The target is phosphoribosyl-ATP pyrophosphatase from a Planctomycetales bacterium.

Target sequence: MNESLQVLRRLANVIDQRYRQRPPDSYTTLLFNSGPENIVAKFSEEAAELVEAAREEKGPQGAGRAERVRDEAADVLFHLLVLLRDAQVPLDDVCQELVRREGQSGLTPPPPSDPS

Starting nanobody, numbered sequentially along its chain: QVQLVESGGGSAQPGGSLRLSCAVSGSISGFTMLGWFRQAPGKQRELVARILADGSITNYADSVKGRFTISRDNGWNTVYLQSNSLKPEDSAVYYCNVNNDRNSFAPSEHYWGQGTQVTVSS

Modelled complex:
Amino acid sequence: MNESLQVLRRLANVIDQRYRQRPPDSYTTLLFNSGPENIVAKFSEEAAELVEAAREEKGPQGAGRAERVRDEAADVLFHLLVLLRDAQVPLDDVCQELVRREGQSGLTPPPPSDPS
Amino acid sequence: QVQLVESGGGSAQPGGSLRLSCAVSGSISGFTMLGWFRQAPGKQRELVARILADGSITNYADSVKGRFTISRDNGWNTVYLQSNSLKPEDSAVYYCNVNNDRNSFAPSEHYWGQGTQVTVSS
């Protein structure tokens, strides 16, 4: 795997600090102060931008479009982490759910049953 | 490089209105916040109002809520501050600001105009 995936954990930690400290010059603070309906709306908007970028990547030219999809995906990941923090859902809980699903796919053995 | 030019300052009577404008030139992107700050003599510069470049979220200082409205044109080339119900304590130099604070990892980049004076007679 690679160390670059750990940046998501670092970003989640920074977002948690912004949630707690609310520094006045931070975009993240602006989002948290705007409330959950605005956070959800902003996530939906960023997701729509990613969808539009992905649809453009089906054209005959690939240069530049991959960069747009990459950039929009990074924006979506950021806003997802903000939404998760506002909803009080740790990123690790989401990852553990994916681990649970992986164990059910047949690619890895199911985890042992929890003893009493 | 971002350049900012304020206009629309001047004198007003208490209860009056002024509309400040800020022409924004240069390249901005991402989670850019556009805003107005003010500084009265002997005081620290304080935030008045802030708006995301896409217009989706605004934020106001408590001292101006309900009296001031920040807005922008469709291209974010101009940011406005409609200042209603002016009070003598609103007298200050008003500065336009661009704050480019991308996703918490990128350094904040602040750009400031030269300021425009607002004077509300007492």

All structures and binding effects described here are inferred by computation, not observed in experiments.

## Candidate 1

In the binder's CDR3, R102 grazes target D75 and S104 hydrogen-bonds to target T28. What does R102T/S104L do?

Prediction: Binding is essentially unchanged, so the starting design remains the parent sequence. T102 makes no lasting contact, while L104 trades the T28 bond for packing on target F78 and a backbone hydrogen bond to R18. Gains and losses may cancel.

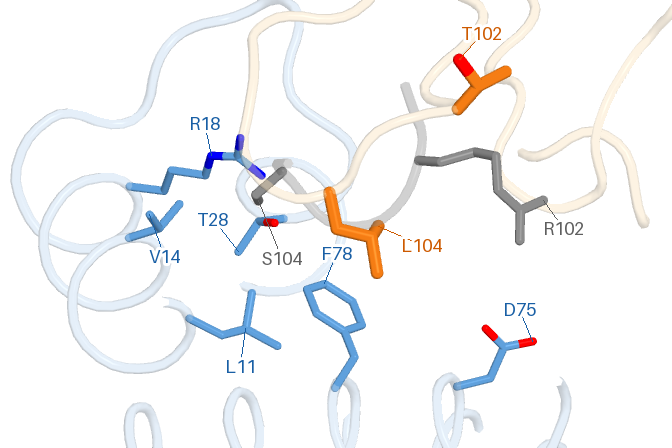
R102T/S104L near target R18, T28, D75 and F78, with old side chains gray, new ones orange and target residues blue. Dashes in these pictures mark polar contacts in a single prediction; only those that persist from model to model count as bonds in the text.

## Candidate 2

Binder R50 (CDR2) and N99 (CDR3) hydrogen-bond to the target backbone at P24 and D25, respectively. How does R50H/N99R fare?

Prediction: It scores below the parent sequence. The model cannot place this binder reliably, so its contacts offer no explanation and neither mutation can be singled out.

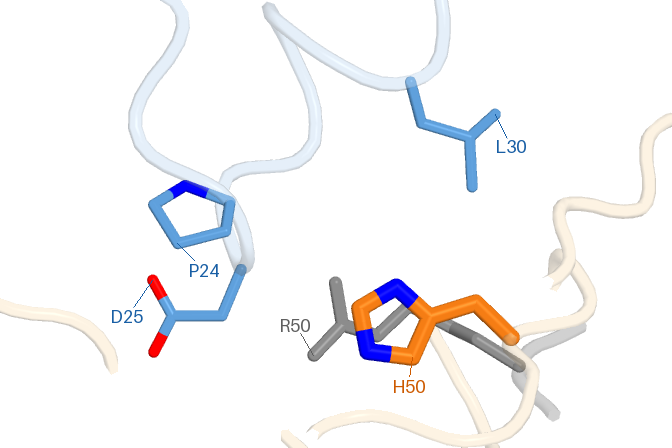
R50H near target P24, D25 and L30.

## Candidate 3

Binder N59 (CDR2) rests on target L30, while S108 (CDR3) has no regular partner. What follows from N59E/S108P?

Prediction: Predicted binding is stronger, and this becomes the parent sequence. E59 still touches L30 and P108 now packs against target D25, although binder S104 loses its bond to T28. Proline may brace CDR3 against the target loop, but this pair does not separate the two mutations.

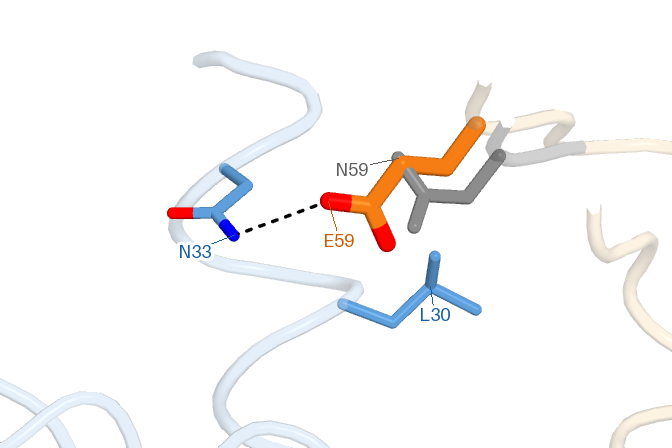
N59E beside target L30 and N33.

## Candidate 4

Binder F105 (CDR3) covers target V7, R10, L11 and V14, and P108 leans on target D25. What is the effect of F105L/P108S?

Prediction: The pair is computed to be unfavorable. L105 reaches only L11. S108 hydrogen-bonds to the D25 backbone, and binder S104 gains bonds to target R18 and T28. These polar contacts apparently cannot replace the broad phenyl ring, the rigid proline, or both.

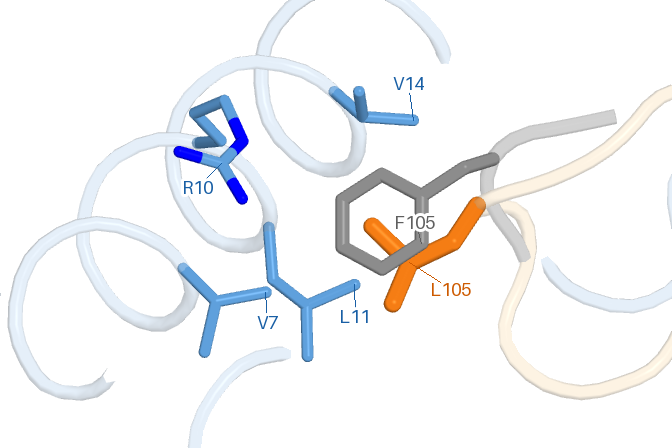
F105L facing target V7, R10, L11 and V14.

## Candidate 5

Binder N99 bonds to the backbone of target D25, and S104 has a backbone hydrogen bond to target R18. How does N99Y/S104M compare with the parent sequence?

Prediction: It scores below it. Y99 packs on D25 without the hydrogen bond. M104 keeps the R18 bond and adds packing on target L11, Y27 and F78, while binder D101 gains a salt bridge to R18. Losing the asparagine's bond may outweigh all this, though either mutation could be responsible.

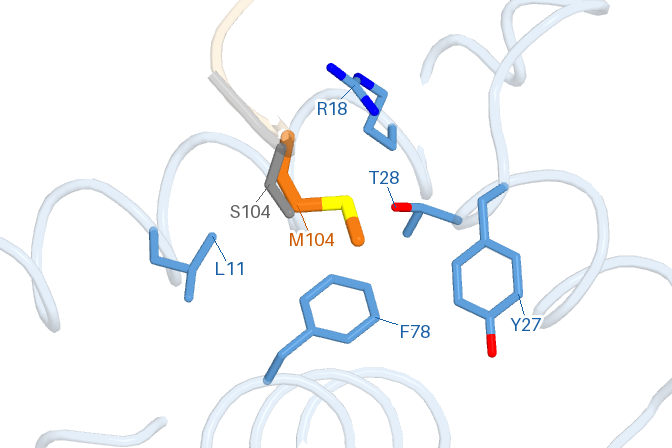
S104M among target L11, R18, Y27, T28 and F78.

## Candidate 6

Binder P108 sits against target D25. What happens with P108D alone?

Prediction: Predicted binding is much weaker. D108 holds no stable contact, and the return of the bond from binder S104 to target T28 does not compensate. Aspartate likely both loosens the loop and is repelled by the acidic D25.

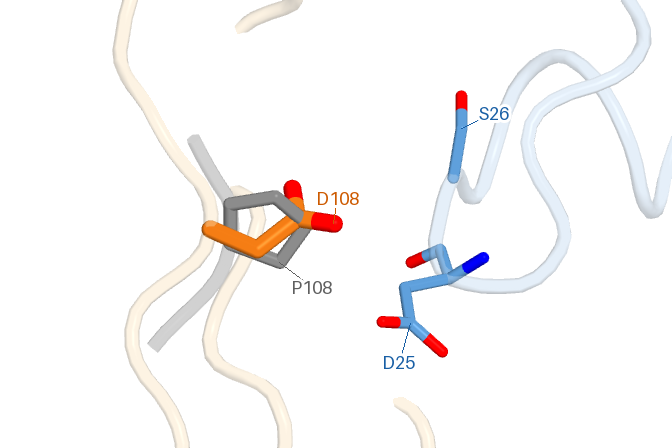
P108D near target D25 and S26.

## Candidate 7

Binder I57 (CDR2) lies along target L30, S34 and N38, and P108 touches target D25. What does I57L/P108W bring?

Prediction: Together the mutations are predicted to be harmful. L57 loses S34. W108 spreads over target R18, P23, D25 and S26, but binder F105 slips off V14. The large ring may shift CDR3, so touching more of the target need not mean fitting it better.

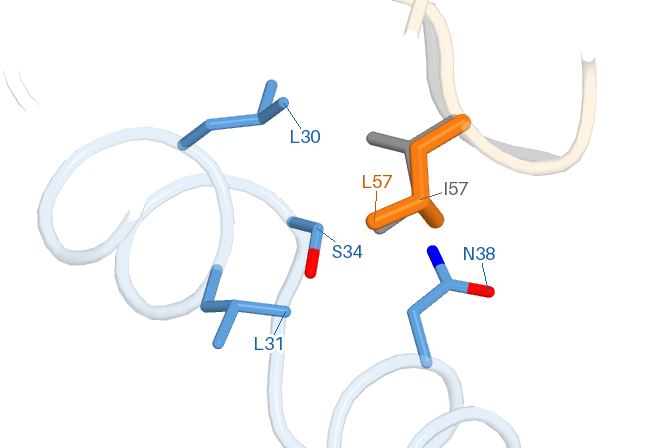
I57L beside target L30, L31, S34 and N38.

## Candidate 8

Binder D101 (CDR3) packs on target Y27 and hydrogen-bonds to its backbone, while F105 covers target V7, R10, L11 and V14. How does D101F/F105W score?

Prediction: Below the parent sequence. F101 keeps the packing but cannot make the side-chain bond, and W105 exchanges R10 and V14 for target F78. Binder S104 switches from R18 to D75, P108 leaves D25, and F31 picks up target E46. The added bulk seems to unseat the loop.

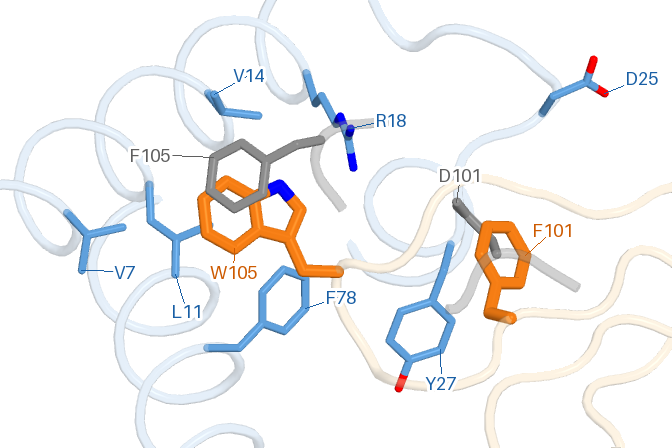
D101F/F105W near target V7, L11, V14, R18, Y27 and F78, with the old binder superimposed on the new pose.

## Candidate 9

Binder M33 (CDR1) nestles against target S26, Y27 and L30. What does M33Y change?

Prediction: The mutation is computed to be unfavorable. Y33 keeps S26 and Y27, packs on target D25 and bonds to its backbone, but loses L30. Nonpolar contact with that leucine probably matters more than the new hydrogen bond.

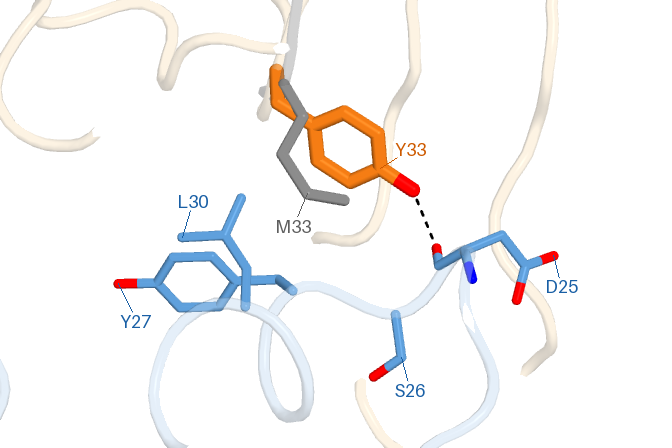
M33Y near target D25, S26, Y27 and L30.

## Candidate 10

Binder I57 contacts target L30, S34 and N38, and F105 spans the target patch from V7 to V14. What comes of I57L/F105L?

Prediction: Predicted binding is weaker. L57 retains the isoleucine's partners, whereas L105 again touches only L11 and binder P108 comes away from D25. New contacts from binder F31 to E46 and S104 to T28 do not make up for it. The smaller side chain at 105 is the likelier cause.

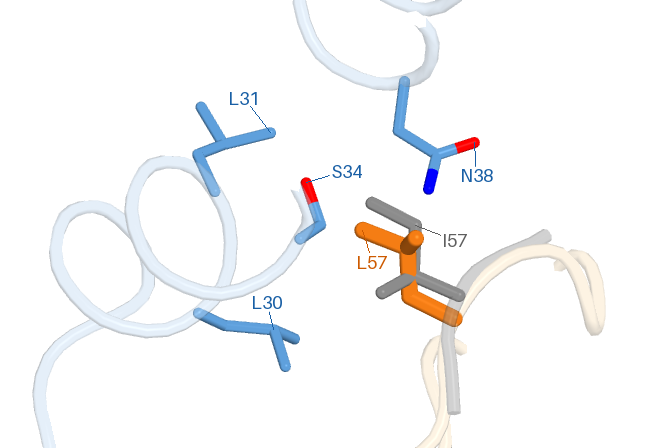
I57L alongside target L30, L31, S34 and N38.

## Candidate 11

Binder F31 (CDR1) packs on target Y27, D75 and H79, and the S104 backbone bonds to target R18. Where does F31L/S104E land?

Prediction: It falls below the parent sequence. L31 retains only Y27. E104 keeps the R18 bond and packs on target L11 and F78, but brings its negative charge close to D75. Lost aromatic coverage and charge repulsion are both plausible costs.

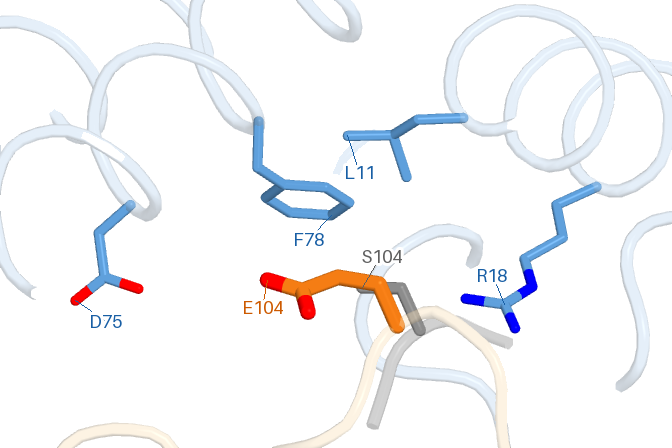
S104E among target L11, R18, D75 and F78.

## Candidate 12

Binder G30 (CDR1) brushes target Y27, while H110 (CDR3) both packs on and hydrogen-bonds to target D25. What does G30V/H110D do?

Prediction: This combination is predicted to be harmful. V30 finds no consistent partner, and D110 replaces the histidine's contacts with a like charge near D25. Repulsion is a likely reason, though replacing a flexible glycine could also contribute.

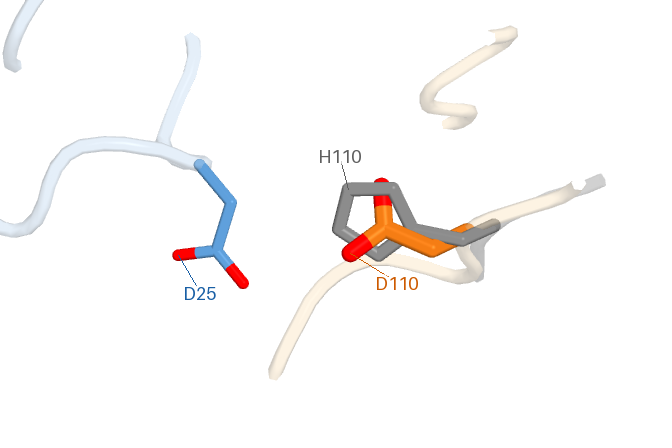
H110D next to target D25.

## Candidate 13

Binder F105 lies across target V7, R10, L11 and V14, with P108 on target D25. How does F105L/P108R perform?

Prediction: It is computed to be unfavorable. R108 packs on D25 and forms a salt bridge with it, but also approaches the positive target R18. Binder F31 gains E46, while L105 is once more confined to L11. The salt bridge seems unable to offset the lost packing and possible repulsion.

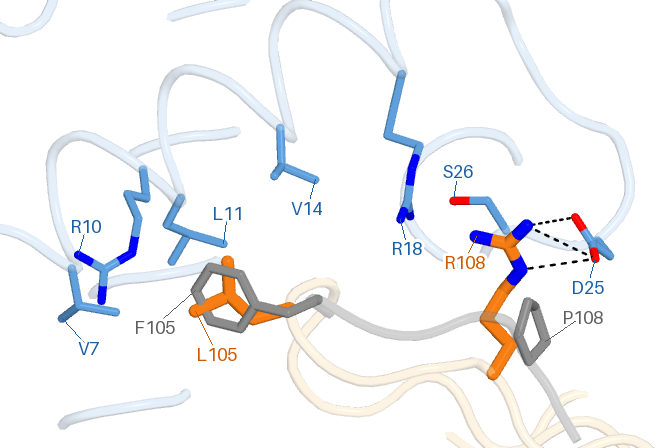
F105L/P108R near target V7, R10, L11, V14, R18 and D25.

## Candidate 14

Binder S104 meets the target through a backbone hydrogen bond to R18. What is the effect of S104P alone?

Prediction: It is predicted to be helpful and joins N59E/S108P in the parent sequence. P104 keeps the R18 bond and adds packing on target L11 and F78. Methionine and glutamate also reached those residues, in pairs that scored lower. Proline's likely merit is filling this nonpolar spot compactly, without charge, while stiffening CDR3.

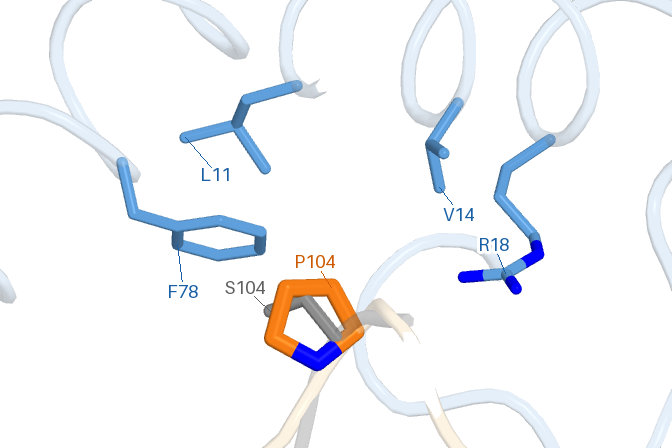
S104P among target L11, V14, R18 and F78.

## Candidate 15

Binder H110 rests on target D25 and hydrogen-bonds to it. What happens with H110N?

Prediction: The mutation is predicted to be harmless but no improvement, so H110 stays. N110 only skims D25, suggesting that the histidine's contacts contribute little. If position 110 hurt candidate 12, the added negative charge is the more likely reason.

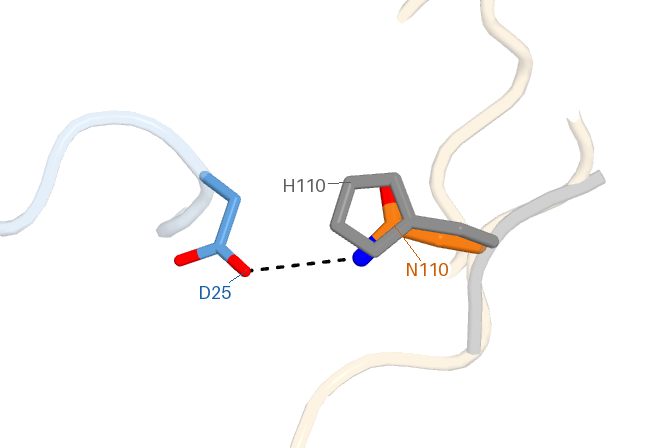
H110N next to target D25.

## Candidate 16

Binder I28 (CDR1) has no persistent contact with the target. Does I28T matter?

Prediction: Predicted binding hardly moves, and the parent sequence is kept. T28 of the binder likewise makes no lasting contact, as expected for a position outside the interface.

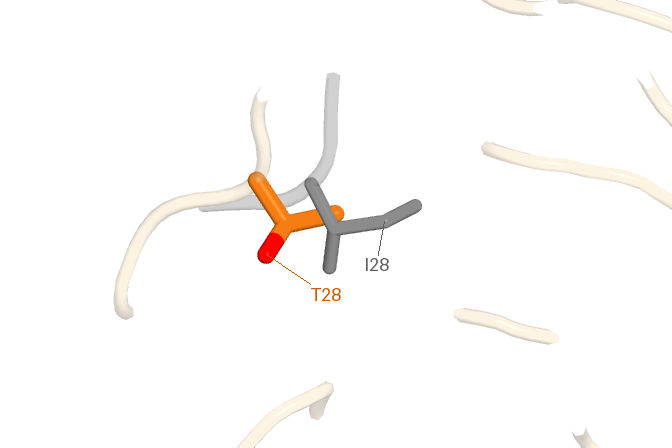
I28T, with no target residue near enough to be shown.

## Candidate 17

Binder M33 packs against target S26, Y27 and L30. How does M33I compare?

Prediction: It scores level with the parent sequence and is not adopted. I33 gives up S26, and binder H110 stops packing on D25, but the Y27 and L30 contacts survive. Alongside M33Y, this suggests that position 33 mainly needs to reach both of those hydrophobic residues.

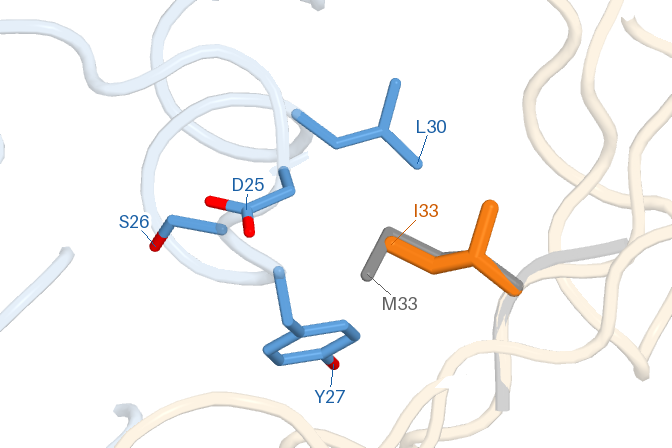
M33I near target D25, S26, Y27 and L30.

## Candidate 18

Binder P104 packs on target L11 and F78, with a backbone bond to R18. What does P104W do?

Prediction: It scores far below the parent sequence. W104 keeps F78 and the R18 bond but loses L11. The damage spreads: binder F31 leaves F78, F105 leaves V14, and R102 loses its salt bridge to target D75. Tryptophan is probably too large here and pushes its neighbors out of place.

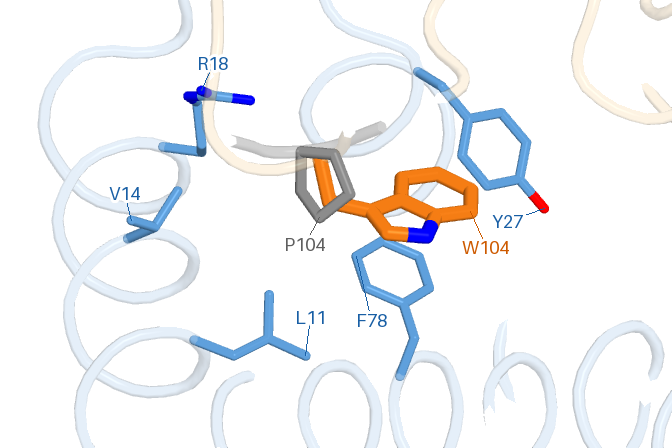
P104W among target L11, V14, R18, Y27 and F78.

## What the target wants

The best design is candidate 14, carrying N59E/S104P/S108P. Its modelled interface is confident, and its predicted binding is much stronger than the starting design's.

Final sequence: QVQLVESGGGSAQPGGSLRLSCAVSGSISGFTMLGWFRQAPGKQRELVARILADGSITEYADSVKGRFTISRDNGWNTVYLQSNSLKPEDSAVYYCNVNNDRNPFAPPEHYWGQGTQVTVSS

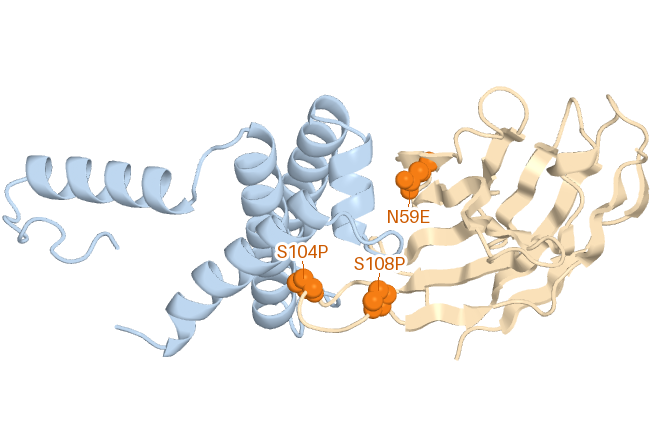
The final complex, with the target pale blue, the binder pale orange and the mutated side chains as orange spheres.

The predictions favor close nonpolar packing on the target's helices. Binder position 104 suits a compact proline against target L11 and F78. Phenylalanine appears best at 105, over V7, R10, L11 and V14, and at 31, against Y27, D75, F78 and H79, although both were changed only in pairs. Position 33 suits methionine or isoleucine reaching Y27 and L30. Binder L52, I57 and E59 also cover L30, though E59's own contribution is unresolved.

Around the target loop, the predictions favor proline at binder 108, against D25. The best design also keeps hydrogen bonds from binder R50, N99 and D101 to the target backbone at P24, D25 and Y27, and salt bridges from binder D54 to K42 and R102 to D75. None of these was tested alone. Binder positions 28 and 110 accept threonine and asparagine, respectively.

The predictions argue against tryptophan at binder 104, tyrosine at 33 and aspartate at 108. Less directly, they disfavor leucine at 105, other bulky substitutions in CDR3, and acidic side chains at 110 or 104, near target D25 or D75. Extra hydrogen bonds and salt bridges repeatedly fail to improve predicted binding when existing packing is lost.